How does a protein grip a surface that mixes oily side chains, exposed backbone and scattered charges? Nonpolar groups need a close fit, while any polar group that gives up its water needs a new partner. That is the problem on the PUA domain of Bacillus subtilis glutamate 5-kinase 2, the target of this nanobody.

Target sequence: EGEMILSDDCSRKITNGQSSLYLDGVQKIKGKFKSGSVVRLMDSKGTEIGLGIVNYSSVQLQEPEKKKELTNRALID

Starting nanobody: QVQLVESVGGLVQPGDSLRLSCAASGPTSSIYATAWFRQVPGKEREFVSHIKWDGRTHYADSVEGRFTISRDSAKRTVYLQMNTLAPEDTAAYYCAALEPIPGGGPGILRDLSWGQGTLVTVSS

A model of the two together, with the target as the first chain:
Amino acid sequence: EGEMILSDDCSRKITNGQSSLYLDGVQKIKGKFKSGSVVRLMDSKGTEIGLGIVNYSSVQLQEPEKKKELTNRALID
Amino acid sequence: QVQLVESVGGLVQPGDSLRLSCAASGPTSSIYATAWFRQVPGKEREFVSHIKWDGRTHYADSVEGRFTISRDSAKRTVYLQMNTLAPEDTAAYYCAALEPIPGGGPGILRDLSWGQGTLVTVSS
Repeated sequence: EGEMILSDDCSRKITNGQSSLYLDGVQKIKGKFKSGSVVRLMDSKGTEIGLGIVNYSSVQLQEPEKKKELTNRALID
Repeated sequence: QVQLVESVGGLVQPGDSLRLSCAASGPTSSIYATAWFRQVPGKEREFVSHIKWDGRTHYADSVEGRFTISRDSAKRTVYLQMNTLAPEDTAAYYCAALEPIPGGGPGILRDLSWGQGTLVTVSS
């Protein structure tokens, strides 16, 4: 099971229902996961804020070409 | 409180099929998705499949084409049909109900309930 560590601003917006998760809000990806997996969403302190069904694999999220492609795409369903 | 009860697993041979069920009781109206996970002792729990409230499904690459997740809403039961089983599929299988976190952003879920786990063994 994988994890995504989110920026403080992103964590607050998501927790308050103000935004979807976009790649610019992801600080770090831990573990390996496939698209469609349930992934833990963590704040910068390592506290779990929730779970997400991811639209992309951990490999896809770390590819330079995909980062440009995914700029405007929500990462969770 | 939502409770999930999984079917009994089994010992099968490579190439065999087995169907698991996950029956829900209690207030299930908030469930966004029901997911199957599996775990081999000493390894991390692995996503297998999920089915969303609208019937859309998704599978891990390792099982796609061999496993089928489905739902019988009248029985409040989610099934995992496992075909062409291989020794690599040996694991404890868990179902989980996932619901939106109240006040959270779109798609932000929490685990509402887990099944007890059921062992599937595929002989080598």

Nothing here is measured in a laboratory: the structures are modelled, and each effect is judged from the computed interface. Numbering is sequential along each chain rather than by an antibody scheme. Target residues are always marked as such, and all others belong to the nanobody.

At the outset, the nanobody's framework meets target S37 and V38, CDR1 and CDR2 reach target I53, and CDR3 makes backbone hydrogen bonds with target I14 and L51. Salt bridges join K52 to target D77 and D61 to target K34. Each variant is compared with the parent, the best design so far.

What happens if CDR3 takes two substitutions, G104A and L109V?

Prediction: The variant is a poorer predicted binder, and the parent stays. Position 104 only grazes target I14, T15 and G17 either way. V109 keeps the backbone hydrogen bond and packing with target L51 but loses target I53, perhaps because valine is shorter. Framework contacts with target V38 and E1 also disappear. Neither substitution can be blamed separately from this pair.

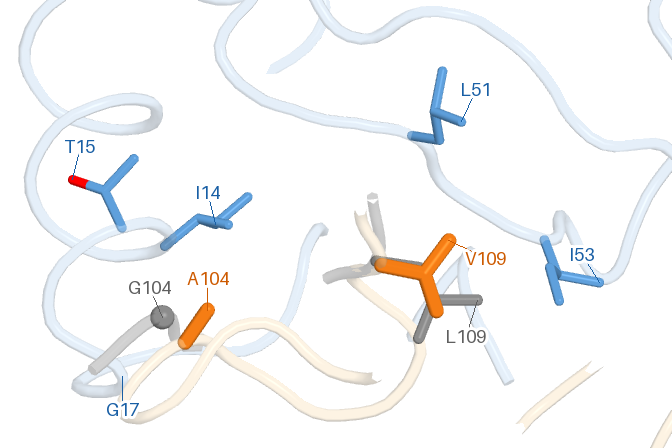
L109V and G104A near target I14, T15, G17, L51 and I53, with old side chains gray, new ones orange and target residues blue. Only one of the repeated predictions is pictured each time, with dashes for its possible hydrogen bonds; the description keeps to bonds found in a majority of the models.

What about D111E, which lengthens an acidic side chain in CDR3?

Prediction: Predicted binding is improved, and this variant becomes the parent. Aspartate hardly reaches target L51, whereas glutamate packs against it. P106 also gains packing and a hydrogen bond with target S20. The extra methylene plausibly buys enough contact to offset bringing a negative charge near target E48.

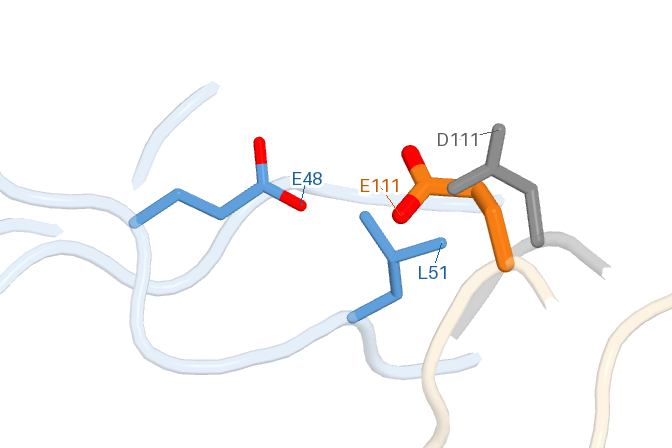
D111E with target E48 and L51.

Suppose H58N in CDR2 is combined with G104A in CDR3?

Prediction: The predicted effect is positive, and both substitutions carry forward. N58 still lies against target G36 but lacks histidine's hydrogen bond to the target S35 backbone. A104 remains at the fringe, and P106 loses its hydrogen bond to target S20. These contacts do not explain the gain, and neither substitution can claim it alone.

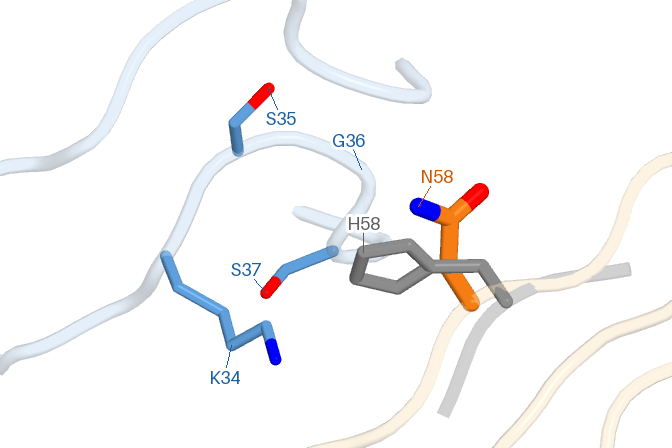
H58N beside target K34, S35, G36 and S37.

How does Y32R, exchanging an aromatic ring for a positive charge in CDR1, fare?

Prediction: It is expected to reduce affinity and is set aside. In the parent, tyrosine does two jobs, packing on target I53 and hydrogen bonding to target D77. Arginine could in principle pair with that aspartate, yet it makes no stable contact. A rigid ring with a polar tip seems to suit this mixed patch better than a flexible cation.

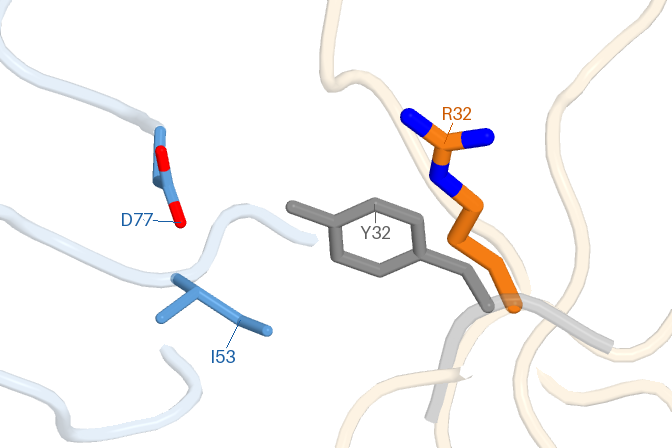
Y32R with target I53 and D77.

What follows from Y59A in CDR2 together with L98E and G105S in CDR3?

Prediction: Predicted binding is sharply reduced, and the parent is kept. The parent uses the backbones of Y59 and G105 to bond with target K34 and I14, while L98 rests on target V38. The variant cannot be placed reliably, so its contacts are unknown. A charge facing that valine could be costly, but any of the substitutions may contribute.

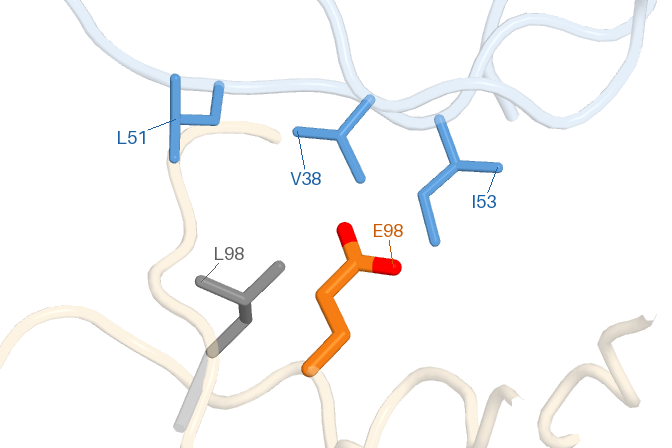
L98E near target V38, L51 and I53.

And if consecutive CDR3 residues turn polar, through G105D, P106N and G107N?

Prediction: The result is a poorer predicted binder, which is not retained. Position 105 loses its backbone hydrogen bond to target I14. N106 bonds to that backbone instead, giving up proline's packing on target S20, and N107 bonds to the backbone of target D77. G103 also loses its bond to target G17. The new hydrogen bonds apparently fail to repay the disturbance to the loop.

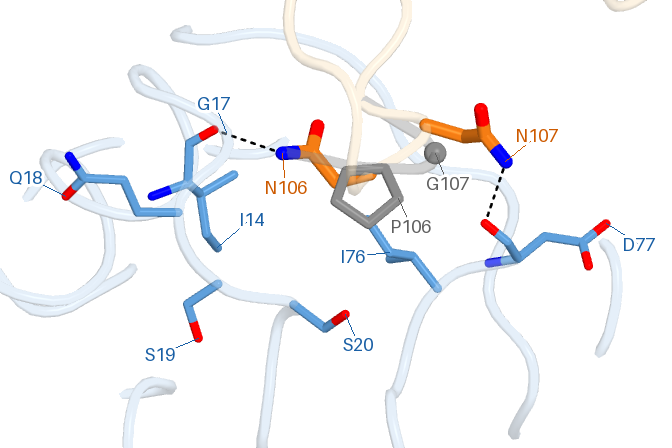
G107N and P106N among target I14, G17, S20, I76 and D77.

What do the larger side chains of G103N and L109W do in CDR3?

Prediction: The predicted effect is strongly negative, so the parent stands. G103 normally pairs with the backbone of target G17, and L109 sits against target L51 and I53. No dependable binding arrangement emerges for the variant. Tryptophan may be too bulky for leucine's place, although its effect cannot be separated from asparagine's.

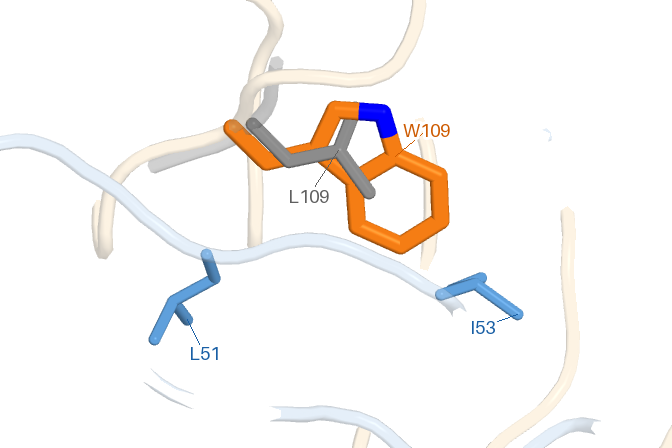
L109W with target L51 and I53.

How does the design respond to A104S paired with L109V in CDR3?

Prediction: The pair is expected to reduce affinity greatly and is dropped. Serine, like alanine, only brushes target I14, T15 and G17. V109 again holds target L51 without reaching target I53, and L98 loses target V38. N58 gains a hydrogen bond to target S35, but the thinner nonpolar packing probably matters more.

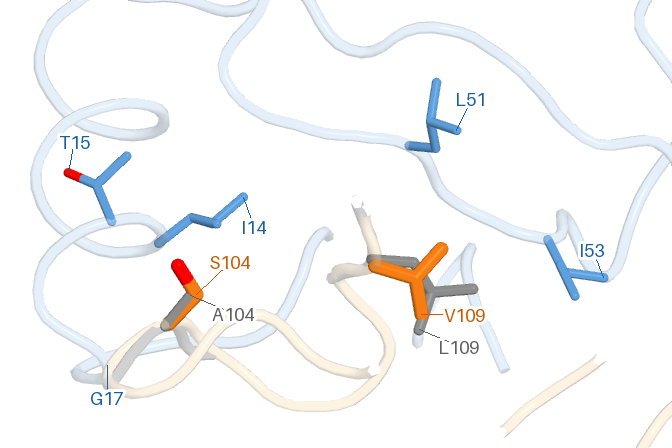
L109V and A104S near target I14, T15, G17, L51 and I53.

What if CDR3 receives G105L and L109I, both aliphatic?

Prediction: This is a much poorer predicted binder, and neither substitution is kept. L105 preserves the backbone bond to target I14 and adds packing on target S20 and I76, while I109 retains leucine's partners, target L51 and I53. P106 loses target S20, and D61 its packing on target K34, but the contacts hardly account for so large a drop. Strain from replacing glycine or moving leucine's branch point is possible.

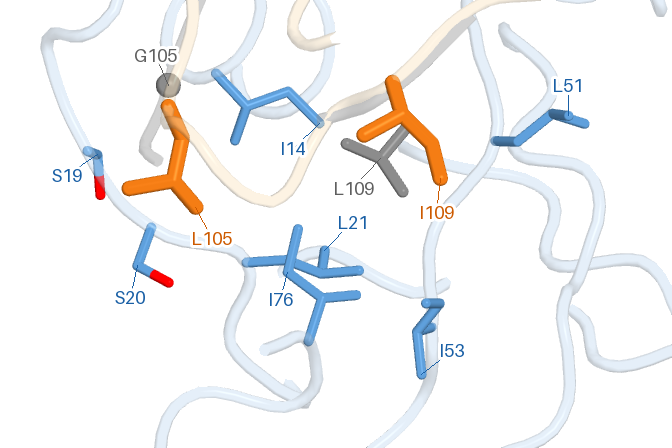
G105L and L109I with target I14, S20, L51, I53 and I76.

What comes of placing an aromatic ring in CDR3 with G107F?

Prediction: Predicted binding is greatly reduced, leaving the parent in place. Glycine sits loosely by target L51, G52, I76 and D77. Phenylalanine instead packs on target G17, S19 and S20, and neighbouring I108 loses target I76. The ring lands on a fairly polar patch, and the loop may need glycine's small size or backbone freedom here.

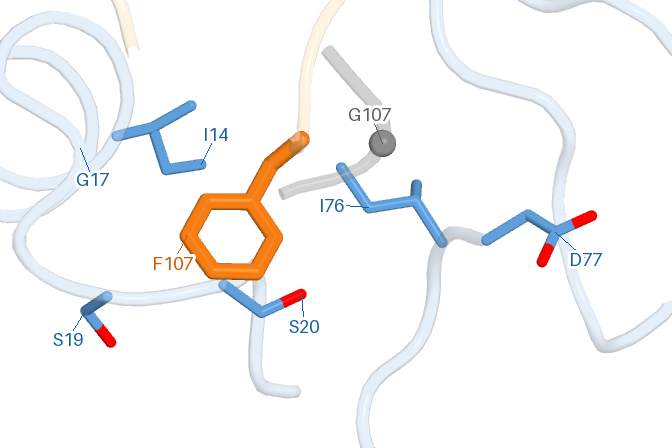
G107F among target I14, G17, S19, S20, I76 and D77.

How much does Y59L, removing a ring from CDR2, matter?

Prediction: Predicted binding is essentially unchanged, and the parent keeps its tyrosine. Both residues hydrogen bond to target K34 through their backbone. Leucine offers the same main-chain atoms, which likely explains why the ring is dispensable in this exchange.

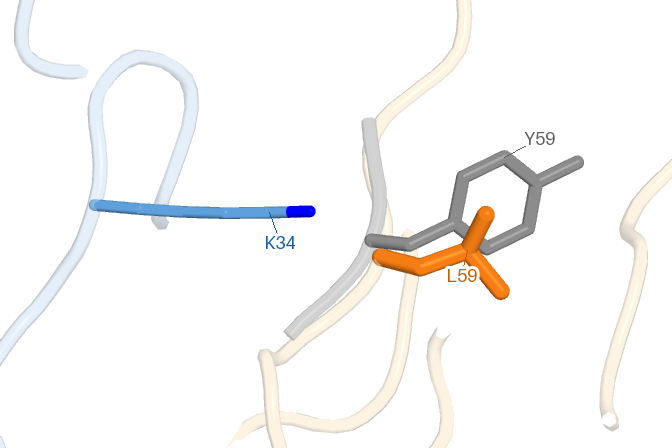
Y59L beside target K34.

Where do L98F, P106Y and L109I take CDR3?

Prediction: The predicted effect is negative, and the trio is discarded. F98 packs on target L51 instead of target V38, Y106 on target D77 instead of target S20, and I109 keeps leucine's contacts. Y32 loses its bond to target D77, while F37 and F47 lose target V38 and S37. Despite added CDR2 contacts, this suggests a shifted fit, with no single substitution clearly responsible.

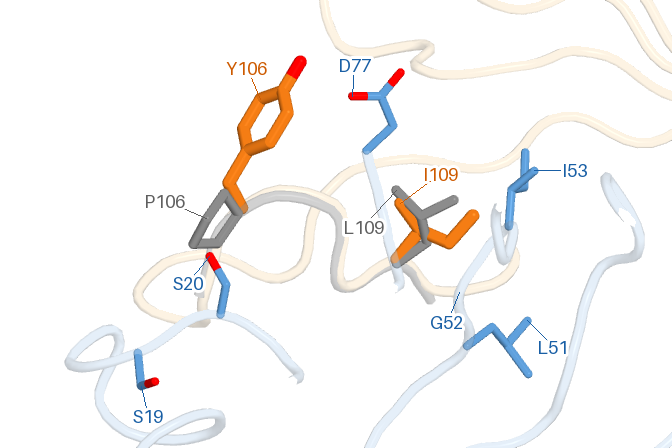
L109I and P106Y near target S20, L51, I53 and D77.

What is the effect of Y59E in CDR2 alongside L98V in CDR3?

Prediction: The combination is expected to reduce affinity severely and goes no further. The parent's Y59 bonds to target K34 and its L98 packs on target V38, but the modelled placement of the variant is too uncertain to interpret. A shorter residue at 98 might leave a gap, or glutamate might unsettle CDR2.

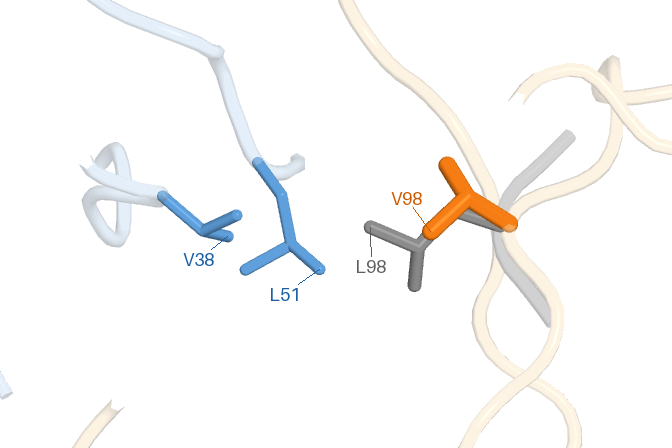
L98V with target V38 and L51, with the variant overlaid on the parent's pose.

What does G103R, a long charged side chain in CDR3, bring?

Prediction: The predicted effect is neutral, so the parent is retained. Arginine preserves glycine's backbone hydrogen bond with target G17 and adds no contact, while D61 loses its packing on target K34. The side chain probably points into solvent, so this loop glycine can be replaced without evident cost.

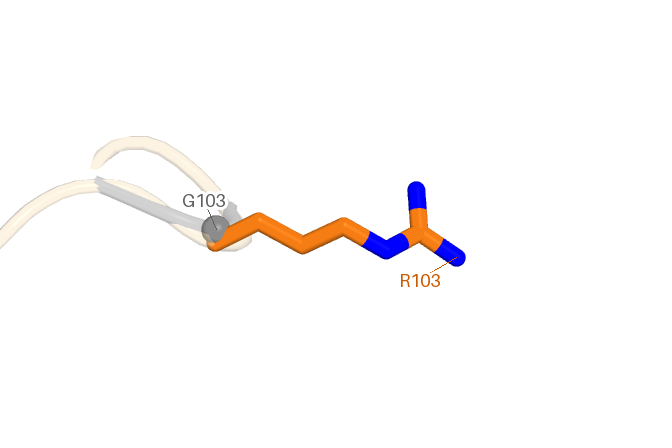
G103R, with no target residue close enough to be drawn.

What does L109V do in CDR3 on its own?

Prediction: Predicted binding is reduced by a large margin, and leucine stays. Valine maintains the backbone bond and packing with target L51 but loses target I53, as in the earlier pairs, and P106 comes away from target S20. This substitution is therefore sufficient for a large predicted loss. Spanning both target side chains appears important.

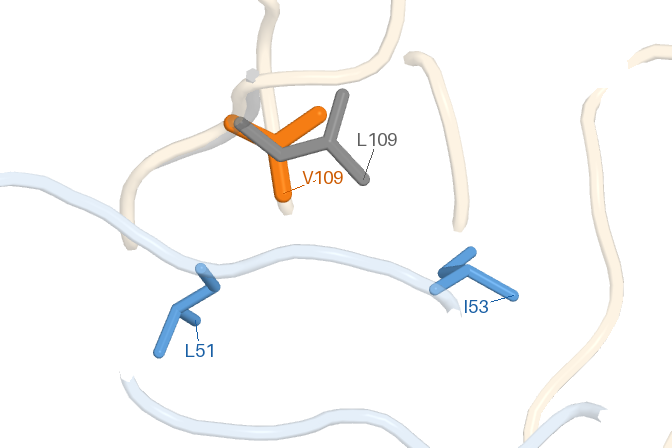
L109V with target L51 and I53.

Suppose K52L in CDR2 joins G103R and A104S in CDR3?

Prediction: The variant is a far poorer predicted binder and is passed over. Lysine packs on target I53 and forms a salt bridge with target D77, whereas leucine scarcely meets either. Positions 103 and 104 keep their contacts. N58 gains hydrogen bonds, but F37 and F47 lose their packing on target S37 and V38. Since G103R alone is neutral, K52L is the leading suspect, though A104S is not cleared.

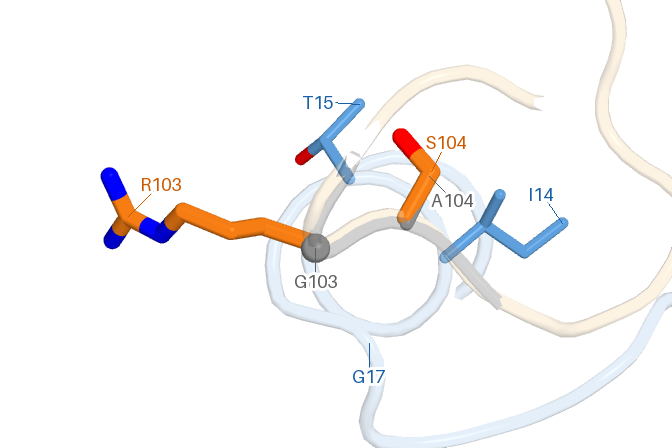
G103R and A104S near target I14, T15 and G17.

What happens with R56S in CDR2 plus I101F and I108V in CDR3?

Prediction: Together they are expected to enhance affinity, and all are adopted. S56 gives up arginine's salt bridge to target D77, although K52 still supplies one. F101 packs on target G50, which isoleucine only skims, and V108 trades target I14 and I76 for target L41. A flat ring can lie close to a glycine, so better packing may outweigh the lost charge pair, but the credit cannot be divided.

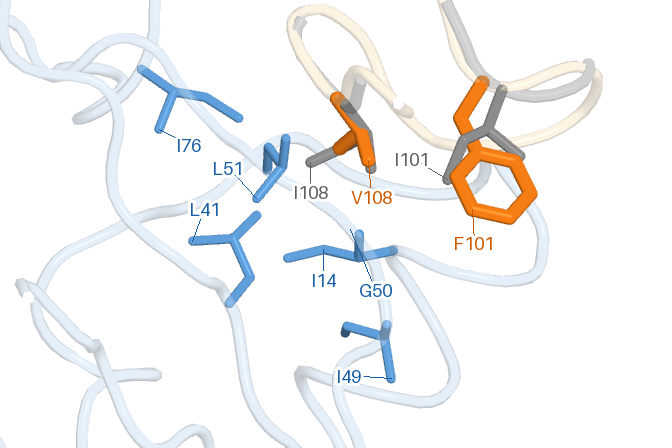
I108V and I101F among target I14, L41, I49, G50, L51 and I76.

This variant is the best overall, carrying R56S, H58N, I101F, G104A, I108V and D111E. It is a far better predicted binder than the starting nanobody, with a confidently modelled interface.

Final sequence: QVQLVESVGGLVQPGDSLRLSCAASGPTSSIYATAWFRQVPGKEREFVSHIKWDGSTNYADSVEGRFTISRDSAKRTVYLQMNTLAPEDTAAYYCAALEPFPGAGPGVLRELSWGQGTLVTVSS

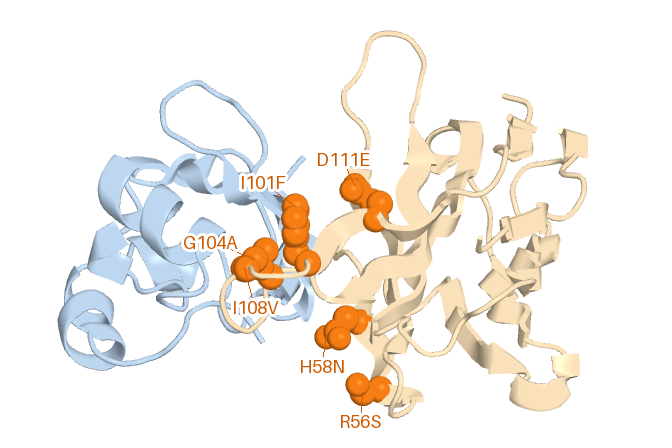
The final complex, with the target pale blue, the nanobody pale orange and side chains that differ from the start as orange spheres.

So what does this target want? The predictions favor close nonpolar packing across target V38, L51 and I53, supplied by leucines at 98 and 109 and supported by F37, F47 and H50. Glutamate is preferred to aspartate at 111, probably for its reach. Where target I53 meets target D77, the favored residues combine a packing surface with a polar tip, namely Y32 and K52. Acidic D61 and E64 complement target K34. F101 and V108 belong to the best combination, though their separate contributions are unknown.

The predictions also favor preserving CDR3's backbone hydrogen bonds to target I14, G17 and L51, with G105, P106 and G107 left intact. Position 59 tolerates leucine and position 103 arginine. The clearest things to avoid are valine at 109, phenylalanine at 107 and arginine at 32. Replacing K52, L98 or G105 also looks risky, although that evidence comes only from combined substitutions.